# Shaping a minibinder against ribonuclease H

Target, ribonuclease H: MKKVSIYTDGACSGNPGDGGWGAILIYGNHEKEVSGFEKDTTNNRMELVAAINALKMLKEPCEVDLYSDSAYLVNGFLQNWVEKWKKNGWKTSNKEEVKNMELWQELDRLSNIHKIRWIKVKGHSDNEYNNRCDKLATDEIKKNSKK

Starting binder, 76 residues: PPSPISRIISRLISRLLAGSSETPRDHRYRYEDLRYAIEELFDAAAFLDGDGEDFEMLIYAQELLDNIRNRARLAA

In silico complex, binder last:
């Protein structure tokens, strides 16, 4: 199974607001950058979207180290929120759908295809890949957000 | 009755809302302290089972903090 490192980041100008996301996929000496823009969104949504789009770039099952500074994203798997939601039908105790349910369901599907290690990155990291993802995300907002 | 975690989250939200009018420089040192506190509460969220009012309030607090960070990122 191929081993890939993925760095992701999301950004949003408000809650809700204009959002951007960026990701970098690394395999051997090869790097691929991907980014996007979304209106009327949130930072947490952009963090999930970044991971989804990066994982969907993989053409076959991979062993993935996925780096994110989003406690929301990584704890969904590291603290088994997704597993609990799957068992209870994706409902809160108030019988409403879990927020961002469709994105979490897509991440679950991808995590059954790939062997993913979710790695929490501290904010203000000196890691250049995190900094590049940060710029990809914010550049999408700056480029697509017309005053 | 409100849990001890609920009271902590409510105080964090109040601080985040009050700080939304501060300068970007003031946000830097407060961001690091608040990020640490929120991450500690996310570790406690395993006891919230990804559900309930405390979980939703923690998510809201985290979104407020991210908005502060994003303003600085977008201004740079």
């Amino acid at each position: 199974m191929k081993k890939v490192s993925i760095y992701t980041d999301g950004a949003c100008s408000g809650n809700p607001g204009d959002g951007g996301w960026g990701a970098i996929l690394i395999y051997g000496n090869h790097e691929k950058e991907v980014s996007g823009f979304e209106k009327d969104t949130t930072n947490n949504r952009m963090e999930l979207v970044a991971a989804i789009n990066a994982l969907k770039m993989l053409k076959e099952p991979c062993e993935v180290d996925l780096y994110s500074d989003s406690a929301y994203l990584v704890n969904g798997f590291l603290q088994n929120w997704v597993e609990k939601w799957k068992k209870n039908g994706w409902k809160t105790s108030n019988k409403e759908e879990v927020k961002n349910m469709e994105l979490w369901q897509e991440l679950d599907r991808l995590s059954n295809i790939h062997k993913i290690r979710w790695i929490k990155v501290k904010g203000h990291s000196d890691n250049e890949y995190n900094n590049r993802c940060d710029k990809l995300a914010t550049d999408e907002i700056k480029k697509n957000s017309k005053k | 009755p409100p849990s001890p975690i609920s009271r902590i989250i409510s105080r964090l939200i109040s601080r985040l809302l009050a700080g939304s009018s501060e300068t970007p420089r003031d946000h830097r040192y407060r961001y690091e302290d608040l990020r640490y506190a929120i991450e500690e509460l996310f570790d406690a969220a395993a006891f919230l089972d990804g559900d309930g009012e405390d979980f939703e309030m923690l998510i809201y607090a985290q979104e407020l903090l991210d908005n502060i960070r994003n303003r600085a990122r977008l201004a740079a």

The binder meets the target through its second and third helices and the loop between them. The site runs from target Ala11–Asn15 and Thr42–Asn44, flanked by Asp9 and Asp134, to Tyr72, Trp81, Lys84 and Ser93. All structures and binding effects here are computed, so however plausible, they remain unmeasured predictions.

Each variant makes a single edit to the reference, the best design so far, and is compared with it.

## The loop before the third helix

Would D51P strengthen the binder's predicted grip on the target? No, it weakens it. Binder Asp51 lies against target Thr92 and hydrogen-bonds to Ser93. Proline cannot supply those side-chain bonds and rests on target Trp81 and Lys84 instead. Backbone bonds to target Gln79 and Trp85 also disappear, suggesting that the rigid ring shifts the loop.

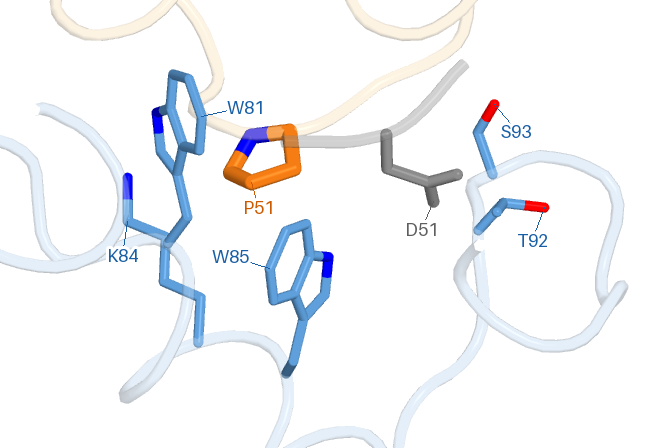
D51P near target Trp81, Lys84 and Ser93, with the old side chain gray, the new one orange and target residues blue. Dashes in these pictures mark polar contacts in a single prediction; the text follows the consensus of the predictions, so the two can differ.

Does G52E impair modelled binding? Yes, severely. Binder Gly52 only grazes target Ser93, yet with glutamate there, no reliable complex emerges. The loop may need glycine's backbone freedom or its lack of bulk.

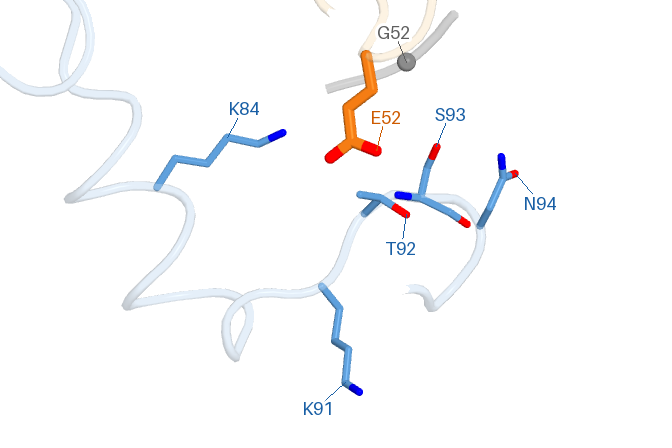
G52E laid onto the reference pose, near target Lys84 and Ser93.

## The helices facing Cys12, Lys120 and Asp134

Is N70Y expected to increase affinity? No, a decrease is expected. Binder Asn70, in the third helix, hydrogen-bonds to target Asn43 and the Cys12 backbone. Tyrosine trades these bonds for packing on target Cys12, Ser13, Thr138 and Ile141. The ring probably crowds its neighbors, since binder Arg73 loses its salt bridge to target Asp9 and binder Leu74 loses some packing.

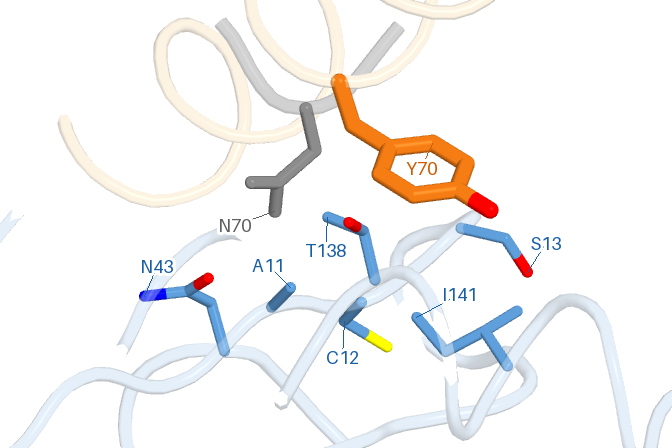
N70Y among target Cys12, Asn43, Thr138 and Ile141.

Could R35S give the binder a tighter hold? No, the predicted hold stays similar. Binder Arg35, in the second helix, sits close to the similarly charged target Lys120. Serine removes that pairing but makes no lasting contact, so any repulsion seems to cost little.

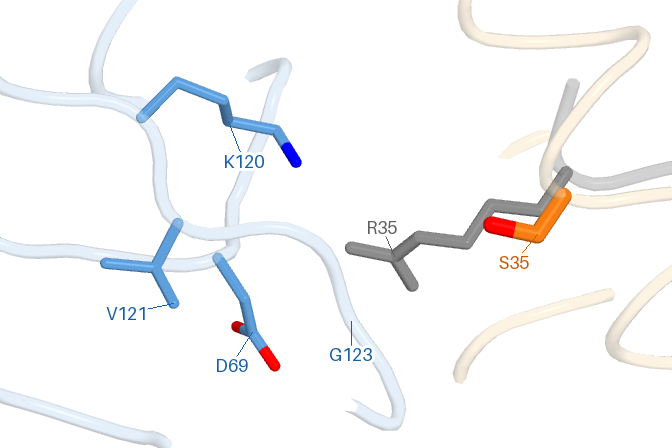
R35S near target Lys120 and Gly123.

Which direction does predicted affinity move with R73S? Downward. Binder Arg73, late in the third helix, forms salt bridges with target Asp9 and Asp134, bonds to the Gly10 backbone and lies against Ala11 and Thr138. Serine hardly reaches the target. The cost could come from lost contacts or from serine's weak preference for helices.

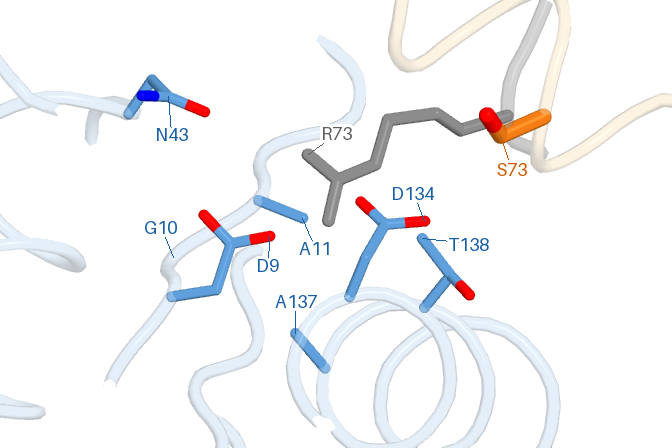
R73S beside target Asp9, Asp134 and Thr138.

## Trp81 and the acidic patch

Would F55H strengthen the modelled grip? No, binding stays roughly where it was. Binder Phe55, early in the third helix, rests on target Trp81, as does the more polar histidine ring. Binder Glu56 picks up contacts with target Thr92 and Ser93 while the loop gives up others, perhaps an even exchange.

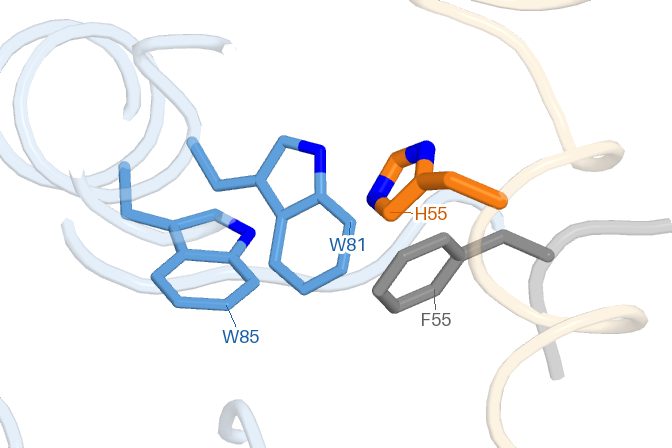
F55H beside target Trp81 and Trp85.

Does F55N impair predicted binding? No, it improves binding, and this variant becomes the reference. Binder Asn55 still touches target Trp81, so a ring is not required. Binder Glu56 now hydrogen-bonds to both the backbone and side chain of target Ser93, although contacts with target Gln79, Lys84 and Trp85 are lost. A smaller residue may let this end of the helix settle closer.

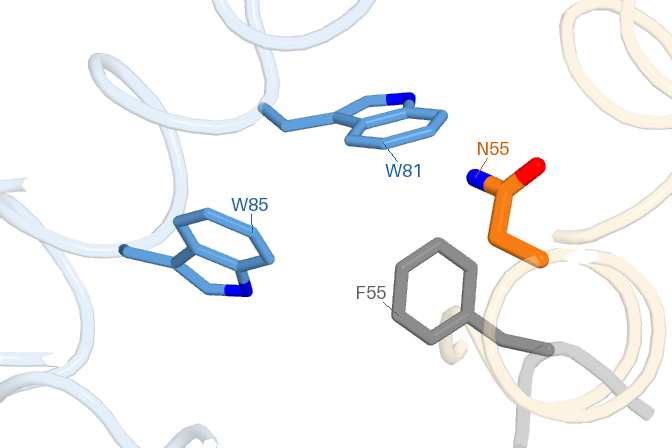
F55N beside target Trp81 and Trp85.

Is R73L expected to increase affinity? Yes, an increase is expected, and the edit joins F55N in the reference. Binder Leu73 gives up arginine's salt bridges to target Asp9 and Asp134 and merely brushes Asp134. Elsewhere, binder Asp49 gains a salt bridge to target Lys84 and binder Glu63 packs against target Thr42 and Asn43, while binder Arg69 parts from target Asp69. Local contacts do not explain the gain. Leucine favors helices more than serine does, which might account for their different outcomes, though they were tried in different references.

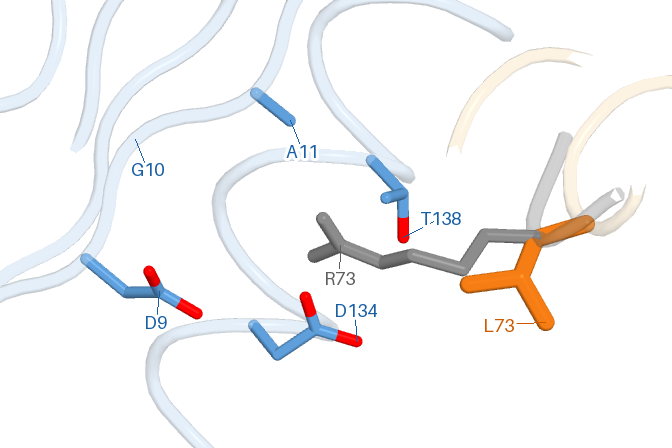
R73L near target Asp9, Ala11 and Asp134.

## The surface around Asn43

Could N70Y give a tighter hold now that position 73 is leucine? No, the predicted hold is far looser. In this reference, binder Asn70 touches target Ala11 and hydrogen-bonds to Asn43. With tyrosine, the binder has no dependable placement, so a shorter neighbor evidently does not rescue the ring.

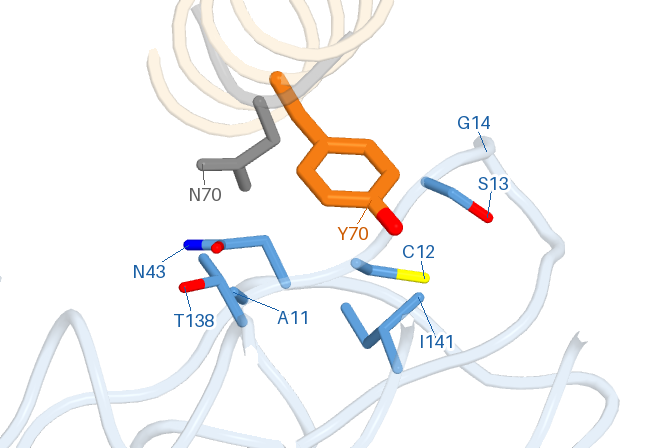
N70Y laid onto the reference pose, near target Ala11, Cys12 and Asn43.

Which direction does computed affinity move with E63M? Sharply downward. Binder Glu63, midway along the third helix, nestles against target Asn15 and Thr42–Asn44, hydrogen-bonding to the Asn43 backbone and to both backbone and side chain of Asn44. Methionine has similar reach but cannot replace the carboxylate's bonds, which probably explains why the docking becomes uncertain.

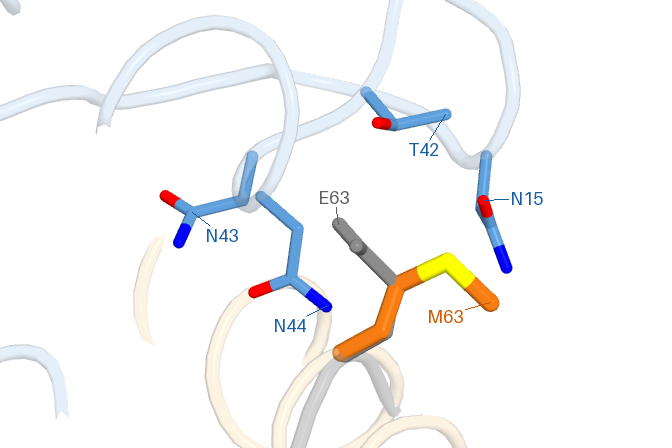
E63M laid onto the reference pose, beside target Asn15, Thr42, Asn43 and Asn44.

## Around Lys84 and Trp85

Would G52D strengthen the predicted grip? No, it weakens it greatly. Binder Gly52 has no stable contact in this reference. Aspartate forms a salt bridge with target Lys84, but binder Asp49 loses its own bridge to that lysine. With both acidic replacements faring badly, the loop may object to a side chain, to extra negative charge or to both.

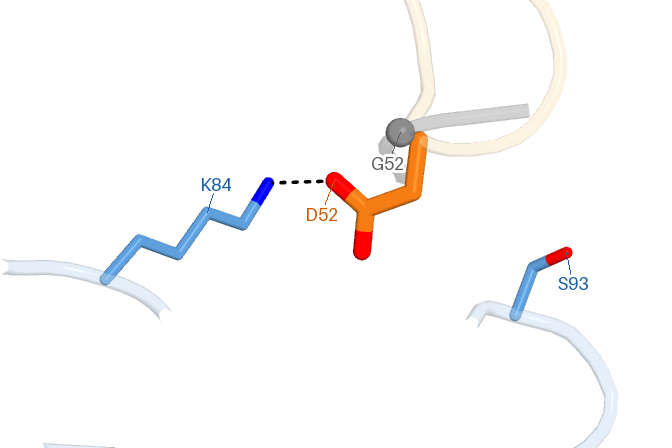
G52D near target Lys84 and Ser93.

Does N55M impair modelled binding? Yes, heavily. Where binder Asn55 touches target Trp81, methionine also reaches Trp85. However, binder Asp49 loses target Lys84 and binder Glu63 loses target Asn15. The longer side chain may change how the binder sits, although bulk alone is an incomplete explanation, since phenylalanine and histidine are accommodated in the starting design.

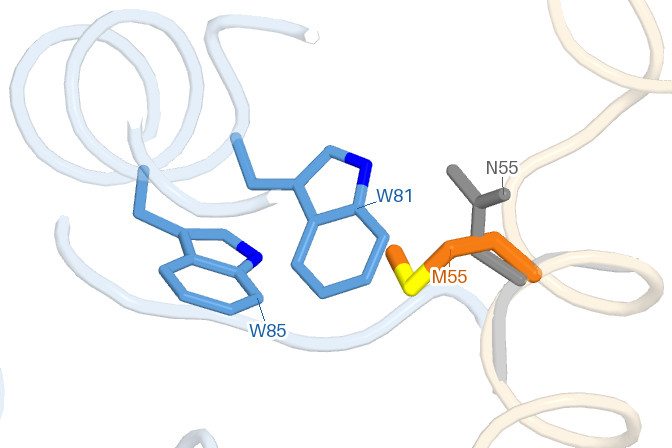
N55M against target Trp81 and Trp85.

## The third helix, from Gly14 to Ser93

Is N67Y expected to increase affinity? No, a large decrease is expected. Binder Asn67 lies on target Gly14 and hydrogen-bonds to the backbone of Cys12 and Gly14. Tyrosine leaves no trustworthy pose, plausibly because a large ring cannot reproduce an amide's close fit to that backbone.

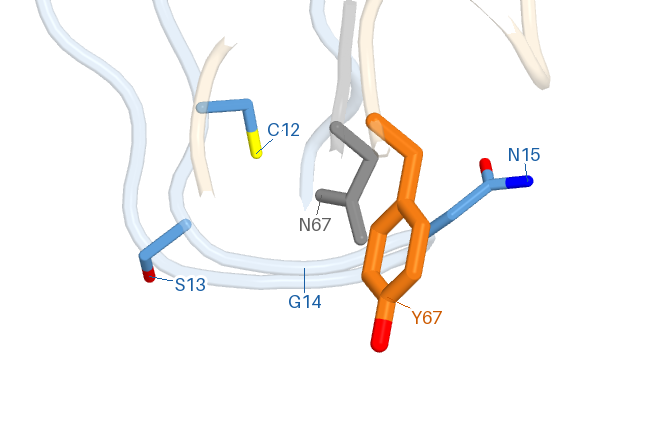
N67Y laid onto the reference pose, beside target Cys12, Ser13 and Gly14.

Could N67L give the binder a tighter hold? No, the modelled hold is much looser, again without a well-defined complex. Leucine is near asparagine in size but cannot bond to the target backbone through its side chain. This suggests that binder position 67 needs polarity as well as fit.

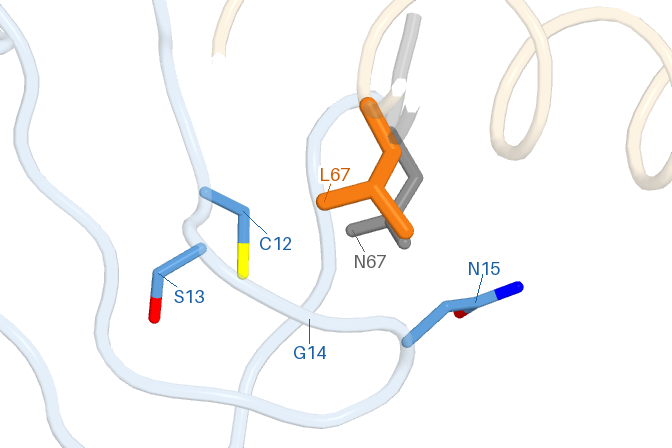
N67L beside target Cys12, Ser13 and Gly14.

Which direction does predicted affinity move with E53A? Downward. At binder position 53, near the start of the third helix, glutamate and alanine both only skim target Ser93. Farther along, the helix loses contacts with target Asn15, Cys12 and Thr138. The contacts at the edited position do not explain this.

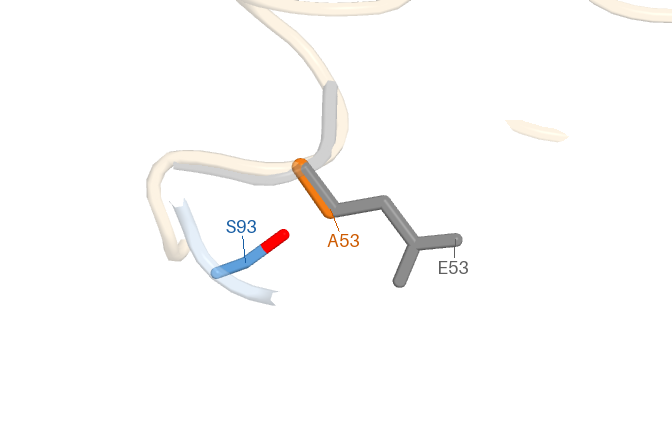
E53A near target Ser93.

Would N70H strengthen the computed grip? No, it weakens it. Binder His70 keeps asparagine's contacts with target Ala11 and Asn43 and adds a bond to the Cys12 backbone, but the distant bridge from binder Asp49 to target Lys84 breaks. As with tyrosine, a ring here may disturb the overall fit.

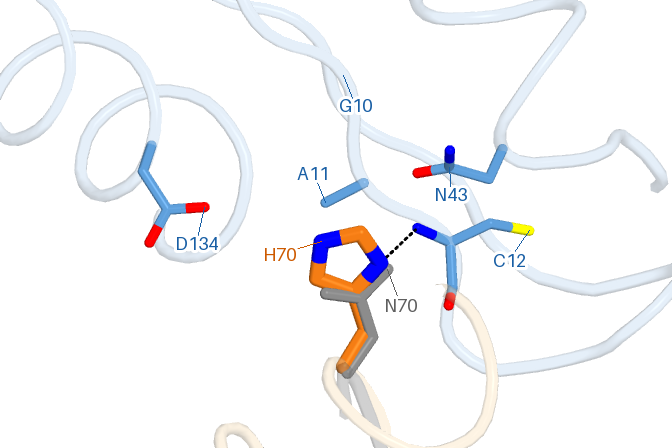
N70H among target Ala11, Cys12 and Asn43.

## What the target asks of a binder

The best design carries F55N and R73L. It has a confidently modelled interface and is predicted to bind far better than the starting binder.

Its sequence: PPSPISRIISRLISRLLAGSSETPRDHRYRYEDLRYAIEELFDAAAFLDGDGEDNEMLIYAQELLDNIRNRALLAA

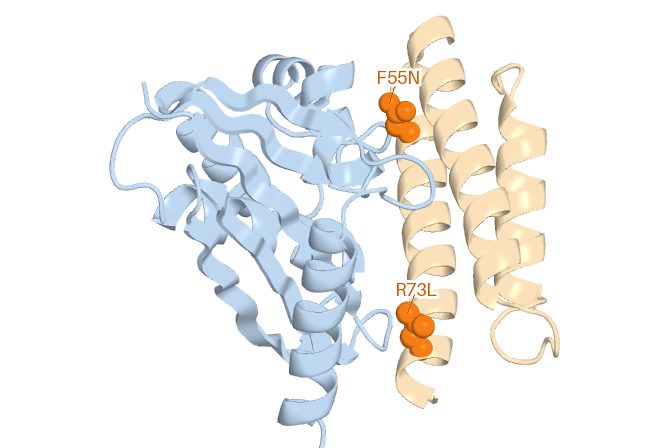
The final complex, with the target pale blue, the binder pale orange and the side chains at edited positions 55 and 73 as orange spheres.

The predictions favor a polar stripe along the binder's third helix. Glu63 supplies a carboxylate for target Asn43 and Asn44, while Asn67 and Asn70 supply compact amides for the Cys12–Gly14 backbone and Asn43. They also favor a small polar residue at binder position 55 beside target Trp81, leucine at 73, glycine at 52 and glutamate at 53. Position 35 accepts arginine or serine.

Other modelled contacts, at positions never edited, round out the interface. Binder Phe42 and Ile59 pack on target Trp81, Leu74 meets Ile141, and Glu56 bonds to Ser93. Binder Glu39, Asp49 and Arg69 pair with target Lys120, Lys84 and Asp134, respectively.

The predictions argue against hydrophobic replacements at binder positions 63 and 67, rings at 70, proline at 51, acids at 52, methionine at 55 and serine at 73. A new contact is best judged by what happens across the whole interface, since several variants gain one and are still predicted to bind worse.